Researcher: The target is a PfkB family carbohydrate kinase from Pseudomonadaceae, possibly just one domain of it: RQREMCIRDRVEAFASHAHLIKASEEDLALLYPGRDPGEVARGWLNPRCRLVFVTHGGAGASVHCTHGSWSRPADTALPLRDTVGAGDTFQAATLAYLRRLDADSPAGLAALSREAIDAMLAFAIRAAAVTCSRVGPDLPFAHEL

The starting minibinder is: MLLIEFKDDEDGVTVNVYPIKINDDGKIKVSVLEIKFDKDGKPIEVKPSKKLKKFLKKYYYFLKKL

Here is the predicted structure of the unmutated complex.
């Protein structure tokens, strides 16, 4: 067993320690061929991992939690070829949202309502879409907006 | 708190690990570790990610927007 650990065993080991997981639908399809990405994500939920996001091409995303599973489409009609920085942006926006709710802790995550999670999903999708759609200097994202 | 992102790559999988904790002065601390495994699940590389500065810049930007 230890001598022949496959890549999925490593992924499962790390998932078992996480409080929040984010993965792309494309990466899950490659890591778990033949499996529904939503099914994989829901399988990671446990008393510690309360929240799993699955991002889609085109910056839409799904969320899986104890309140259920649902999706929101991309906030803009941009092409699906946008992979630059979108994952990092999604994660940063999610963490910032959690901080604003004072929910950036295991207890805070567990206490989130369905409505709070949905608002967080919408915000993270919009953040990823706005960052990827910008033309010119990216610096104006800071304090003015 | 521990956030994780899985990314498939040509040679295996990359795991970005975001350990998040509150320091004794009440400030949030975020790190980003990049851990790479080959197709057989053998660890290739463990290193602090160069993405940390860009991640924090985005995090604080969004924190202000909220």
């Amino acid at each position: 067993r230890q001598r022949e650990m496959c890549i999925r065993d490593r992924v499962e080991a790390f998932a078992s320690h996480a409080h929040l997981i984010k993965a792309s639908e494309e990466d899950l399809a490659l890591l778990y061929p033949g499996r529904d990405p939503g099914e994989v994500a829901r399988g990671w939920l446990n008393p510690r991992c309360r929240l799993v996001f699955v991002t889609h091409g085109g910056a839409g995303a799904s969320v899986h939690c104890t309140h259920g599973s649902w999706s929101r489409p991309a906030d803009t009609a941009l092409p699906l070829r946008d992979t630059v920085g979108a994952g990092d942006t999604f994660q940063a926006a999610t963490l910032a949202y959690l901080r604003r709710l004072d929910a950036d802790s295991p207890a805070g995550l567990a206490a989130l309502s369905r409505e709070a999670i949905d608002a967080m999903l919408a915000f993270a999708i919009r953040a990823a879409a706005v960052t990827c759609s910008r033309v010119g200097p990216d610096l104006p994202f800071a304090h003015e907006l | 708190m521990l956030l994780i992102e899985f990314k498939d790559d040509e040679d295996g999988v990359t795991v970005n690990v975001y350990p998040i904790k509150i320091n004794d002065d009440g400030k949030i601390k975020v790190s980003v570790l990049e851990i790479k495994f080959d197709k057989d699940g053998k660890p290739i590389e463990v290193k602090p990610s160069k993405k940390l500065k860009k991640f924090l810049k985005k995090y604080y930007y969004f924190l202000k927007k909220l």

Modeller: Every structure and binding effect here is a computed prediction, and none has been measured.

Researcher: In the first trial, is binding impaired by the binder substitutions I4A+I20W+D38F+K58L?

Modeller: No, it's predicted to be preserved, and the starting design remains the parent, the best so far. Binder A4 loses contact with target F14 and A18, while W20 leaves target L95 for R10, V11 and F14, perhaps compensating. Binder F38 makes no lasting contact. In the binder's helix, L58 trades hydrogen bonds to target G85 and T89 for contact with D88 and L139.

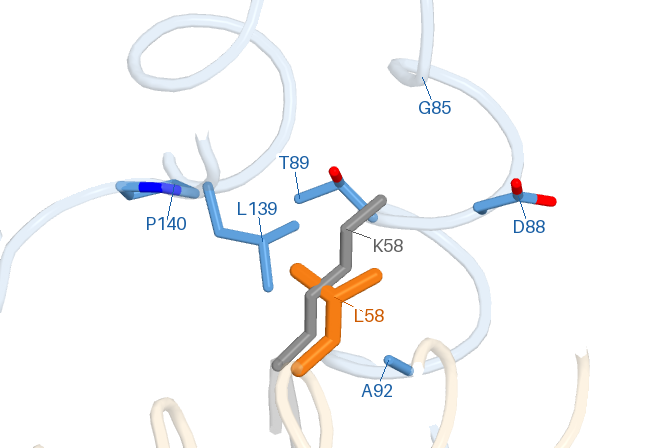
K58L near target G85, T89 and L139, with the old side chain gray, the new one orange and the target's residues blue. Dashes in these pictures mark polar contacts in a single prediction; a bond that most other predictions lack is treated as absent in the text.

Researcher: After F6W+K7H, does binding go down?

Modeller: No, it's predicted to stay level, and the parent stands. Binder F6, on the first strand, fills a hydrophobic patch of target V11, F14, A15, I21 and W44. The larger W6 keeps V11, I21 and W44 and reaches L31, but loses the others and a backbone hydrogen bond to target K22. Binder position 7 only grazes target D27 either way.

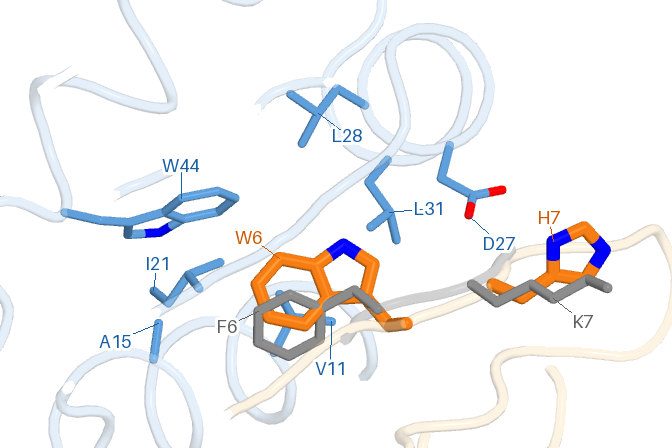
F6W+K7H near target V11, I21, D27, L31 and W44.

Researcher: Rate F55K+Y61F: helps, hurts or neutral?

Modeller: Hurts, by prediction, so it's dropped. No reliable placement emerges, leaving only the old contacts as clues. Binder F55 lies against target Q91, A92 and L95, a largely nonpolar surface that probably suits lysine poorly. Binder F61 also lacks the hydroxyl that bonded to target F141's backbone.

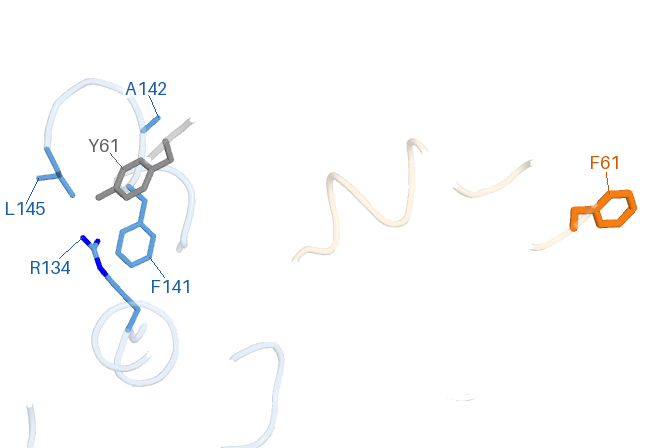
Y61F laid onto the parent's pose, near target F141, A142 and L145.

Researcher: Could E5K+Y59K cost the binder some of its grip?

Modeller: Yes, the predicted grip loosens and the pose is uncertain, so the parent stays. Binder E5 forms a salt bridge with target K22, which lysine would turn into repulsion. Binder Y59 covers target L95, A96 and R99, so a lysine there would replace a broad ring with a positive charge beside an arginine.

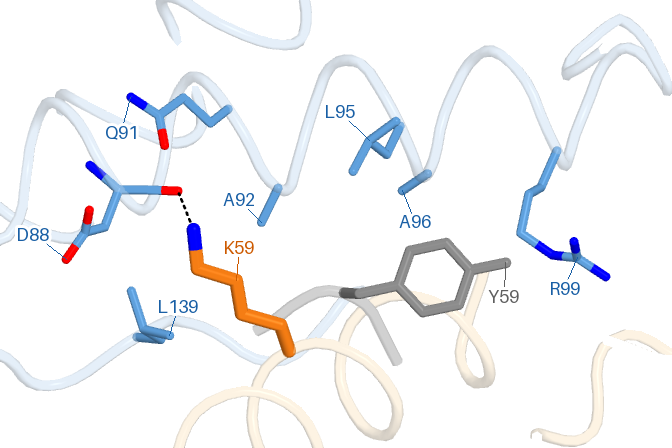
Y59K near target L95, A96 and R99.

Researcher: Is binding impaired by M1S+K51Y?

Modeller: Yes, it's predicted to be impaired, with no dependable pose, and neither is kept. Binder M1 nestles among target H19, D104, S105 and L109, a space serine is probably too short to fill. Binder K51 only brushes target D88, though tyrosine would remove any charge attraction there.

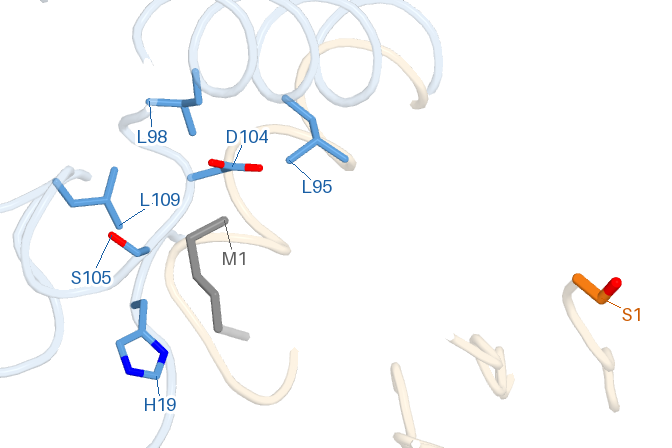
M1S laid onto the parent's pose, near target H19, D104, S105 and L109.

Researcher: Does binding go down with I4P+E5F?

Modeller: Yes, predicted binding falls and the placement is unresolved, so the parent is unchanged. Binder I4 pairs with the target's strand through backbone hydrogen bonds to L20 and K22. Proline lacks the amide hydrogen and fits poorly in strands, so it may disrupt that pairing. Binder F5 also cannot form the salt bridge to target K22.

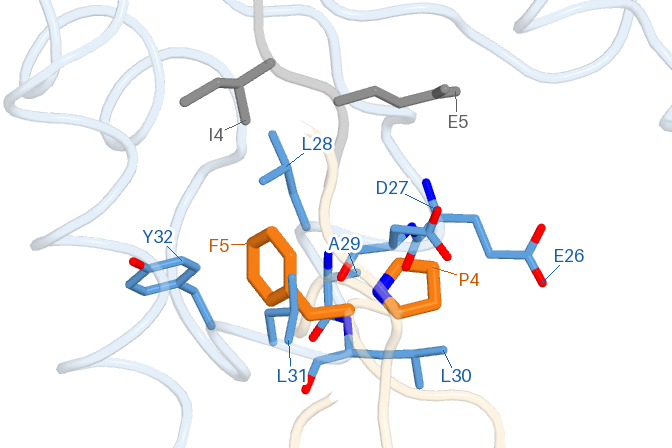
I4P+E5F laid onto the parent's pose, near target D27, L30 and L31.

Researcher: How does I4W+E5R+F6L+F62Y rate?

Modeller: It's predicted to hurt and is discarded. Without a trustworthy pose, the cause is open. Binder W4 may crowd target F14 and A18, R5 would face the like charge of target K22, and L6 offers the hydrophobic patch less surface. Binder Y62 adds a hydroxyl where phenylalanine met target A92, A93 and F123.

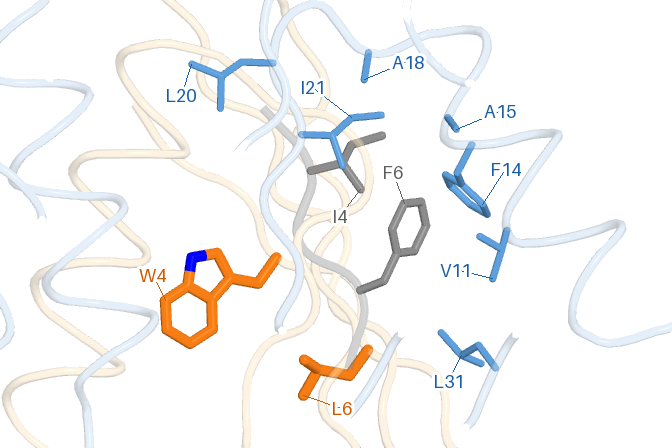
F6L and I4W laid onto the parent's pose, near target V11, F14, A18 and I21.

Researcher: Could D8A+K21E+D40N+F62I loosen the grip?

Modeller: No, the predicted grip tightens greatly, and this becomes the parent. Binder D8 sat close to the like charge of target D27. Alanine removes that charge and touches target D27, L30 and L31. In the helix, binder I62 keeps target A92, A93 and F123, exchanging T89 and A127 for A96 and P140. Binder E21 has no lasting contact, N40 only skims the target, and I28 newly meets target L95. Charge relief and a better helix fit are both plausible, but neither is isolated.

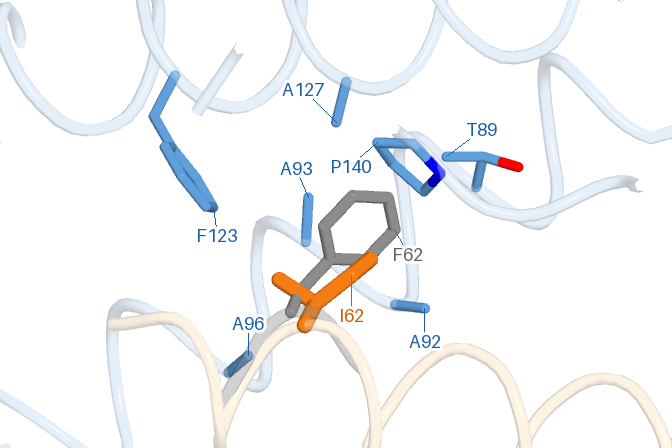
F62I near target A92, A93, A96, F123 and P140.

Researcher: Is binding impaired by L2K+V15I?

Modeller: Yes, in the prediction, so both are left behind. Binder K2 keeps the backbone hydrogen bonds to target H19 and L20 but loses leucine's contact with H17. Binder I15 touches target F14 just as valine did. The lost contact may matter, though the extra bulk at 15 could too.

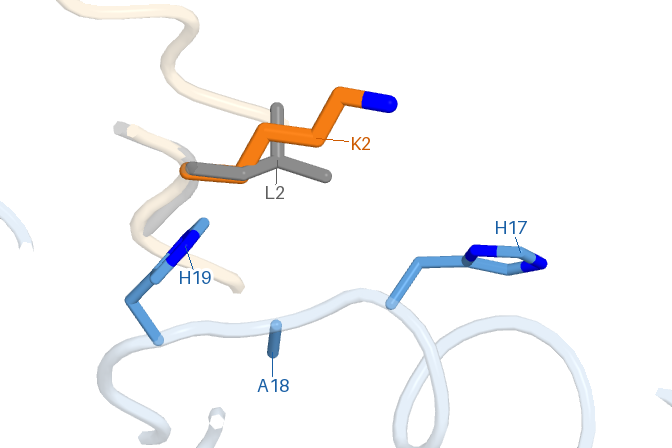
L2K near target H17, A18 and H19.

Researcher: After V32I+F37Y, does binding go down?

Modeller: No, it's predicted to go up, and both join the parent. Binder position 32, in a loop, has no persistent target contact before or after. Binder Y37 rests against target R10 and F14, as phenylalanine did. An aromatic ring suits both neighbours, but the unchanged contacts don't explain the gain.

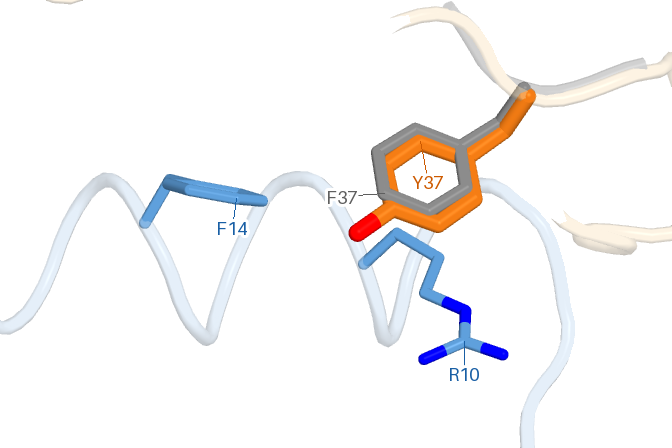
F37Y beside target R10 and F14.

Researcher: Rate L2G+Y37H+K58I+Y59H.

Modeller: It hurts badly in the prediction, and the parent stays. Binder G2 keeps its backbone bonds but loses target H17, and glycine may loosen the strand. Binder H37 still meets target R10 and F14, with a smaller ring. Binder I58 gives up the hydrogen bonds to target G85 and T89, though leucine did so without a net cost. Binder H59 gains a bond to target A92's backbone but loses R99. Several losses may add up.

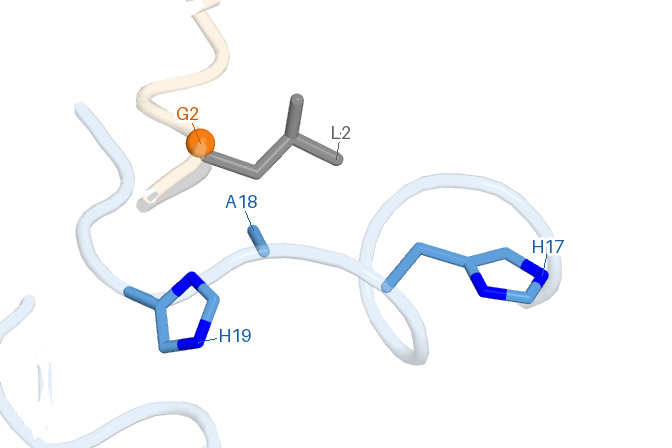
L2G near target H17, A18 and H19.

Researcher: Could M1S+L3Y+F55L+I62N cost some grip?

Modeller: Yes, the modelled grip loosens sharply, so none is kept. Binder S1 scarcely reaches methionine's old site. Binder L55 loses target Q91 and L95, and polar N62 leaves the nonpolar A92, A93, A96 and F123 for F141 and A142. Binder Y3 adds contact with target L95 and L98 and a bond to D104's backbone, but L2 loses its pairing with target L20. The helix appears to lose its hydrophobic seat.

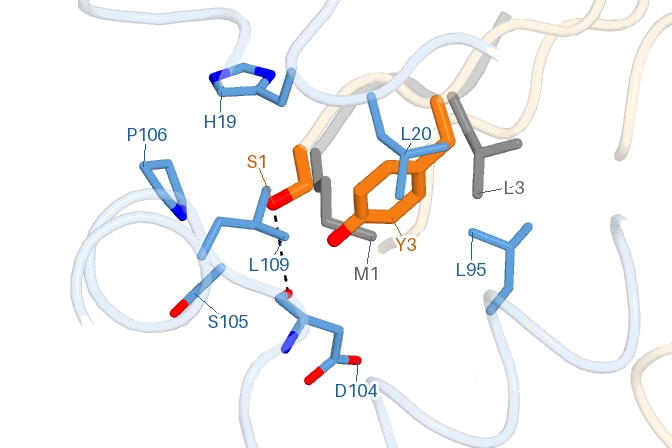
L3Y and M1S near target H19, L20, L95 and D104.

Researcher: Is binding impaired by A8V+K39F+N40D+F55N?

Modeller: Yes, it's predicted to be severely impaired, and the parent holds. Binder V8 keeps alanine's contacts and adds a backbone bond to target D27, while loop positions 39 and 40 remain marginal. The clearest change is binder N55, which leaves target Q91, A92 and L95 for L139. Losing that ring is the likeliest cause, though it isn't tested alone.

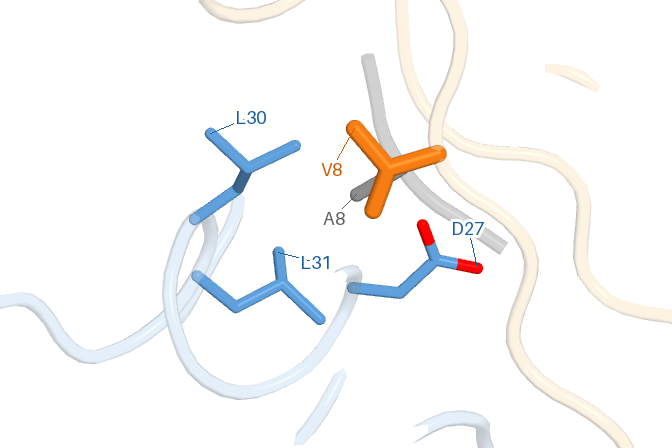
A8V beside target D27, L30 and L31.

Researcher: Does binding go down after L3E+K39Q+K58Q+Y61F?

Modeller: No, predicted binding stays level, and the parent is retained. Binder E3 still touches target L20 and gains a hydrogen bond to Q91, while Q39 stays peripheral. Binder Q58 loses lysine's hydrogen bonds, and F61 exchanges target L139, P140 and F141 for D138. Those polar bonds seem replaceable, which also points toward F55K as the trouble in its earlier pairing with Y61F.

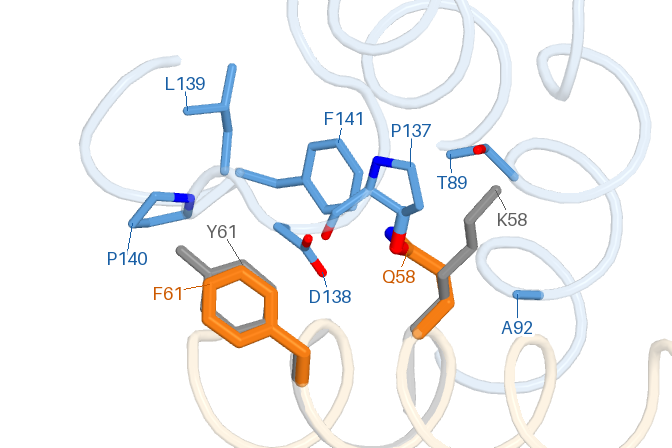
K58Q and Y61F near target T89, D138, L139 and F141.

Researcher: Does E5D+F55I help, hurt or make no difference?

Modeller: It's predicted to hurt greatly and is set aside. Binder D5 still touches target K22, but the shorter acid loses the salt bridge. Binder I55 only grazes target D88 and A92, losing Q91 and L95. This suggests that reach and shape matter at these positions, beyond charge or hydrophobicity, though either substitution could dominate.

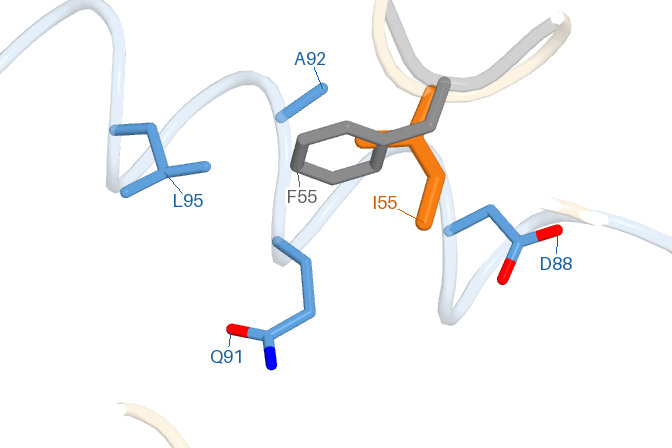
F55I near target D88, Q91, A92 and L95.

Researcher: Could A8D+I35M+D38N+Y61P weaken the grip?

Modeller: Yes, the predicted grip is far weaker, with no credible pose, so the parent stays. Binder D8 would restore the negative charge near target D27, and P61 would probably distort the binder's helix. Binder M35 alters a side chain that meets target F14, while position 38 only skirted target I7. Blame can't be assigned among them.

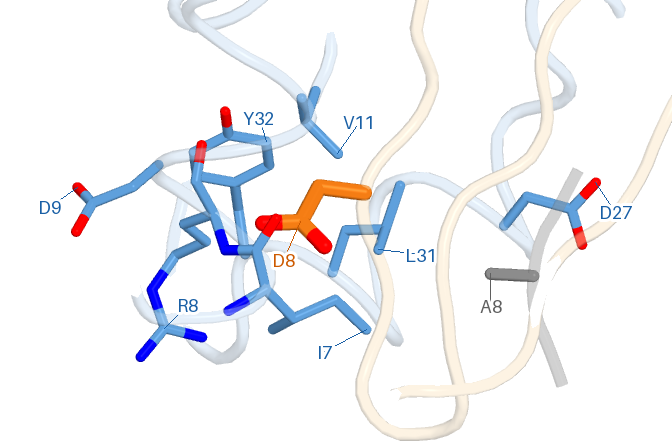
A8D laid onto the parent's pose, near target D27 and L31.

Researcher: Which design is best overall?

Modeller: The one carrying D8A+K21E+V32I+F37Y+D40N+F62I, which has a confident modelled interface and is predicted to bind far better than the start: MLLIEFKADEDGVTVNVYPIEINDDGKIKVSILEIKYDKNGKPIEVKPSKKLKKFLKKYYYILKKL

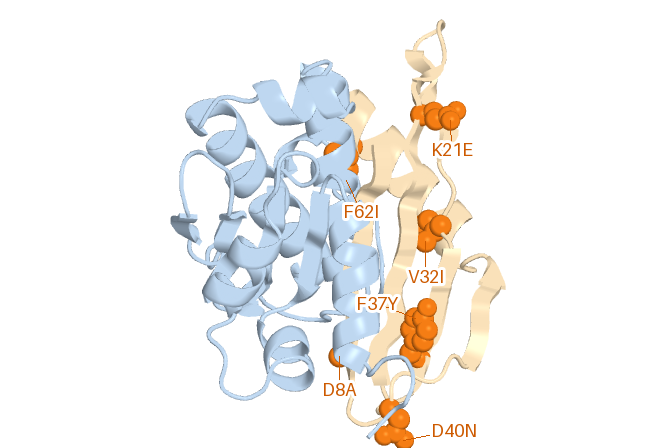
The final complex, with the target pale blue, the binder pale orange and side chains that differ from the start as orange spheres.

Researcher: What does this target want from a binder?

Modeller: The predictions favor a first strand that pairs with target H19 to K22, with a long nonpolar side chain at binder position 1, leucine at 2, glutamate at 5 to reach target K22, and an aromatic at 6. A small uncharged residue suits binder position 8, beside target D27, and tyrosine suits 37, against target R10 and F14.

In the binder's helix, they favor aromatics at 55 and 59 over target A92, L95 and A96, and isoleucine at 62 against target F123. Every variant that replaced binder F55 fared worse, whereas 58 and 61 tolerate some change.

They disfavor an acid at binder position 8, a positive charge at 5, polar residues at 55 or 62, and proline in the pairing strand or the helix. Because substitutions always came in groups, each of these preferences is an inference.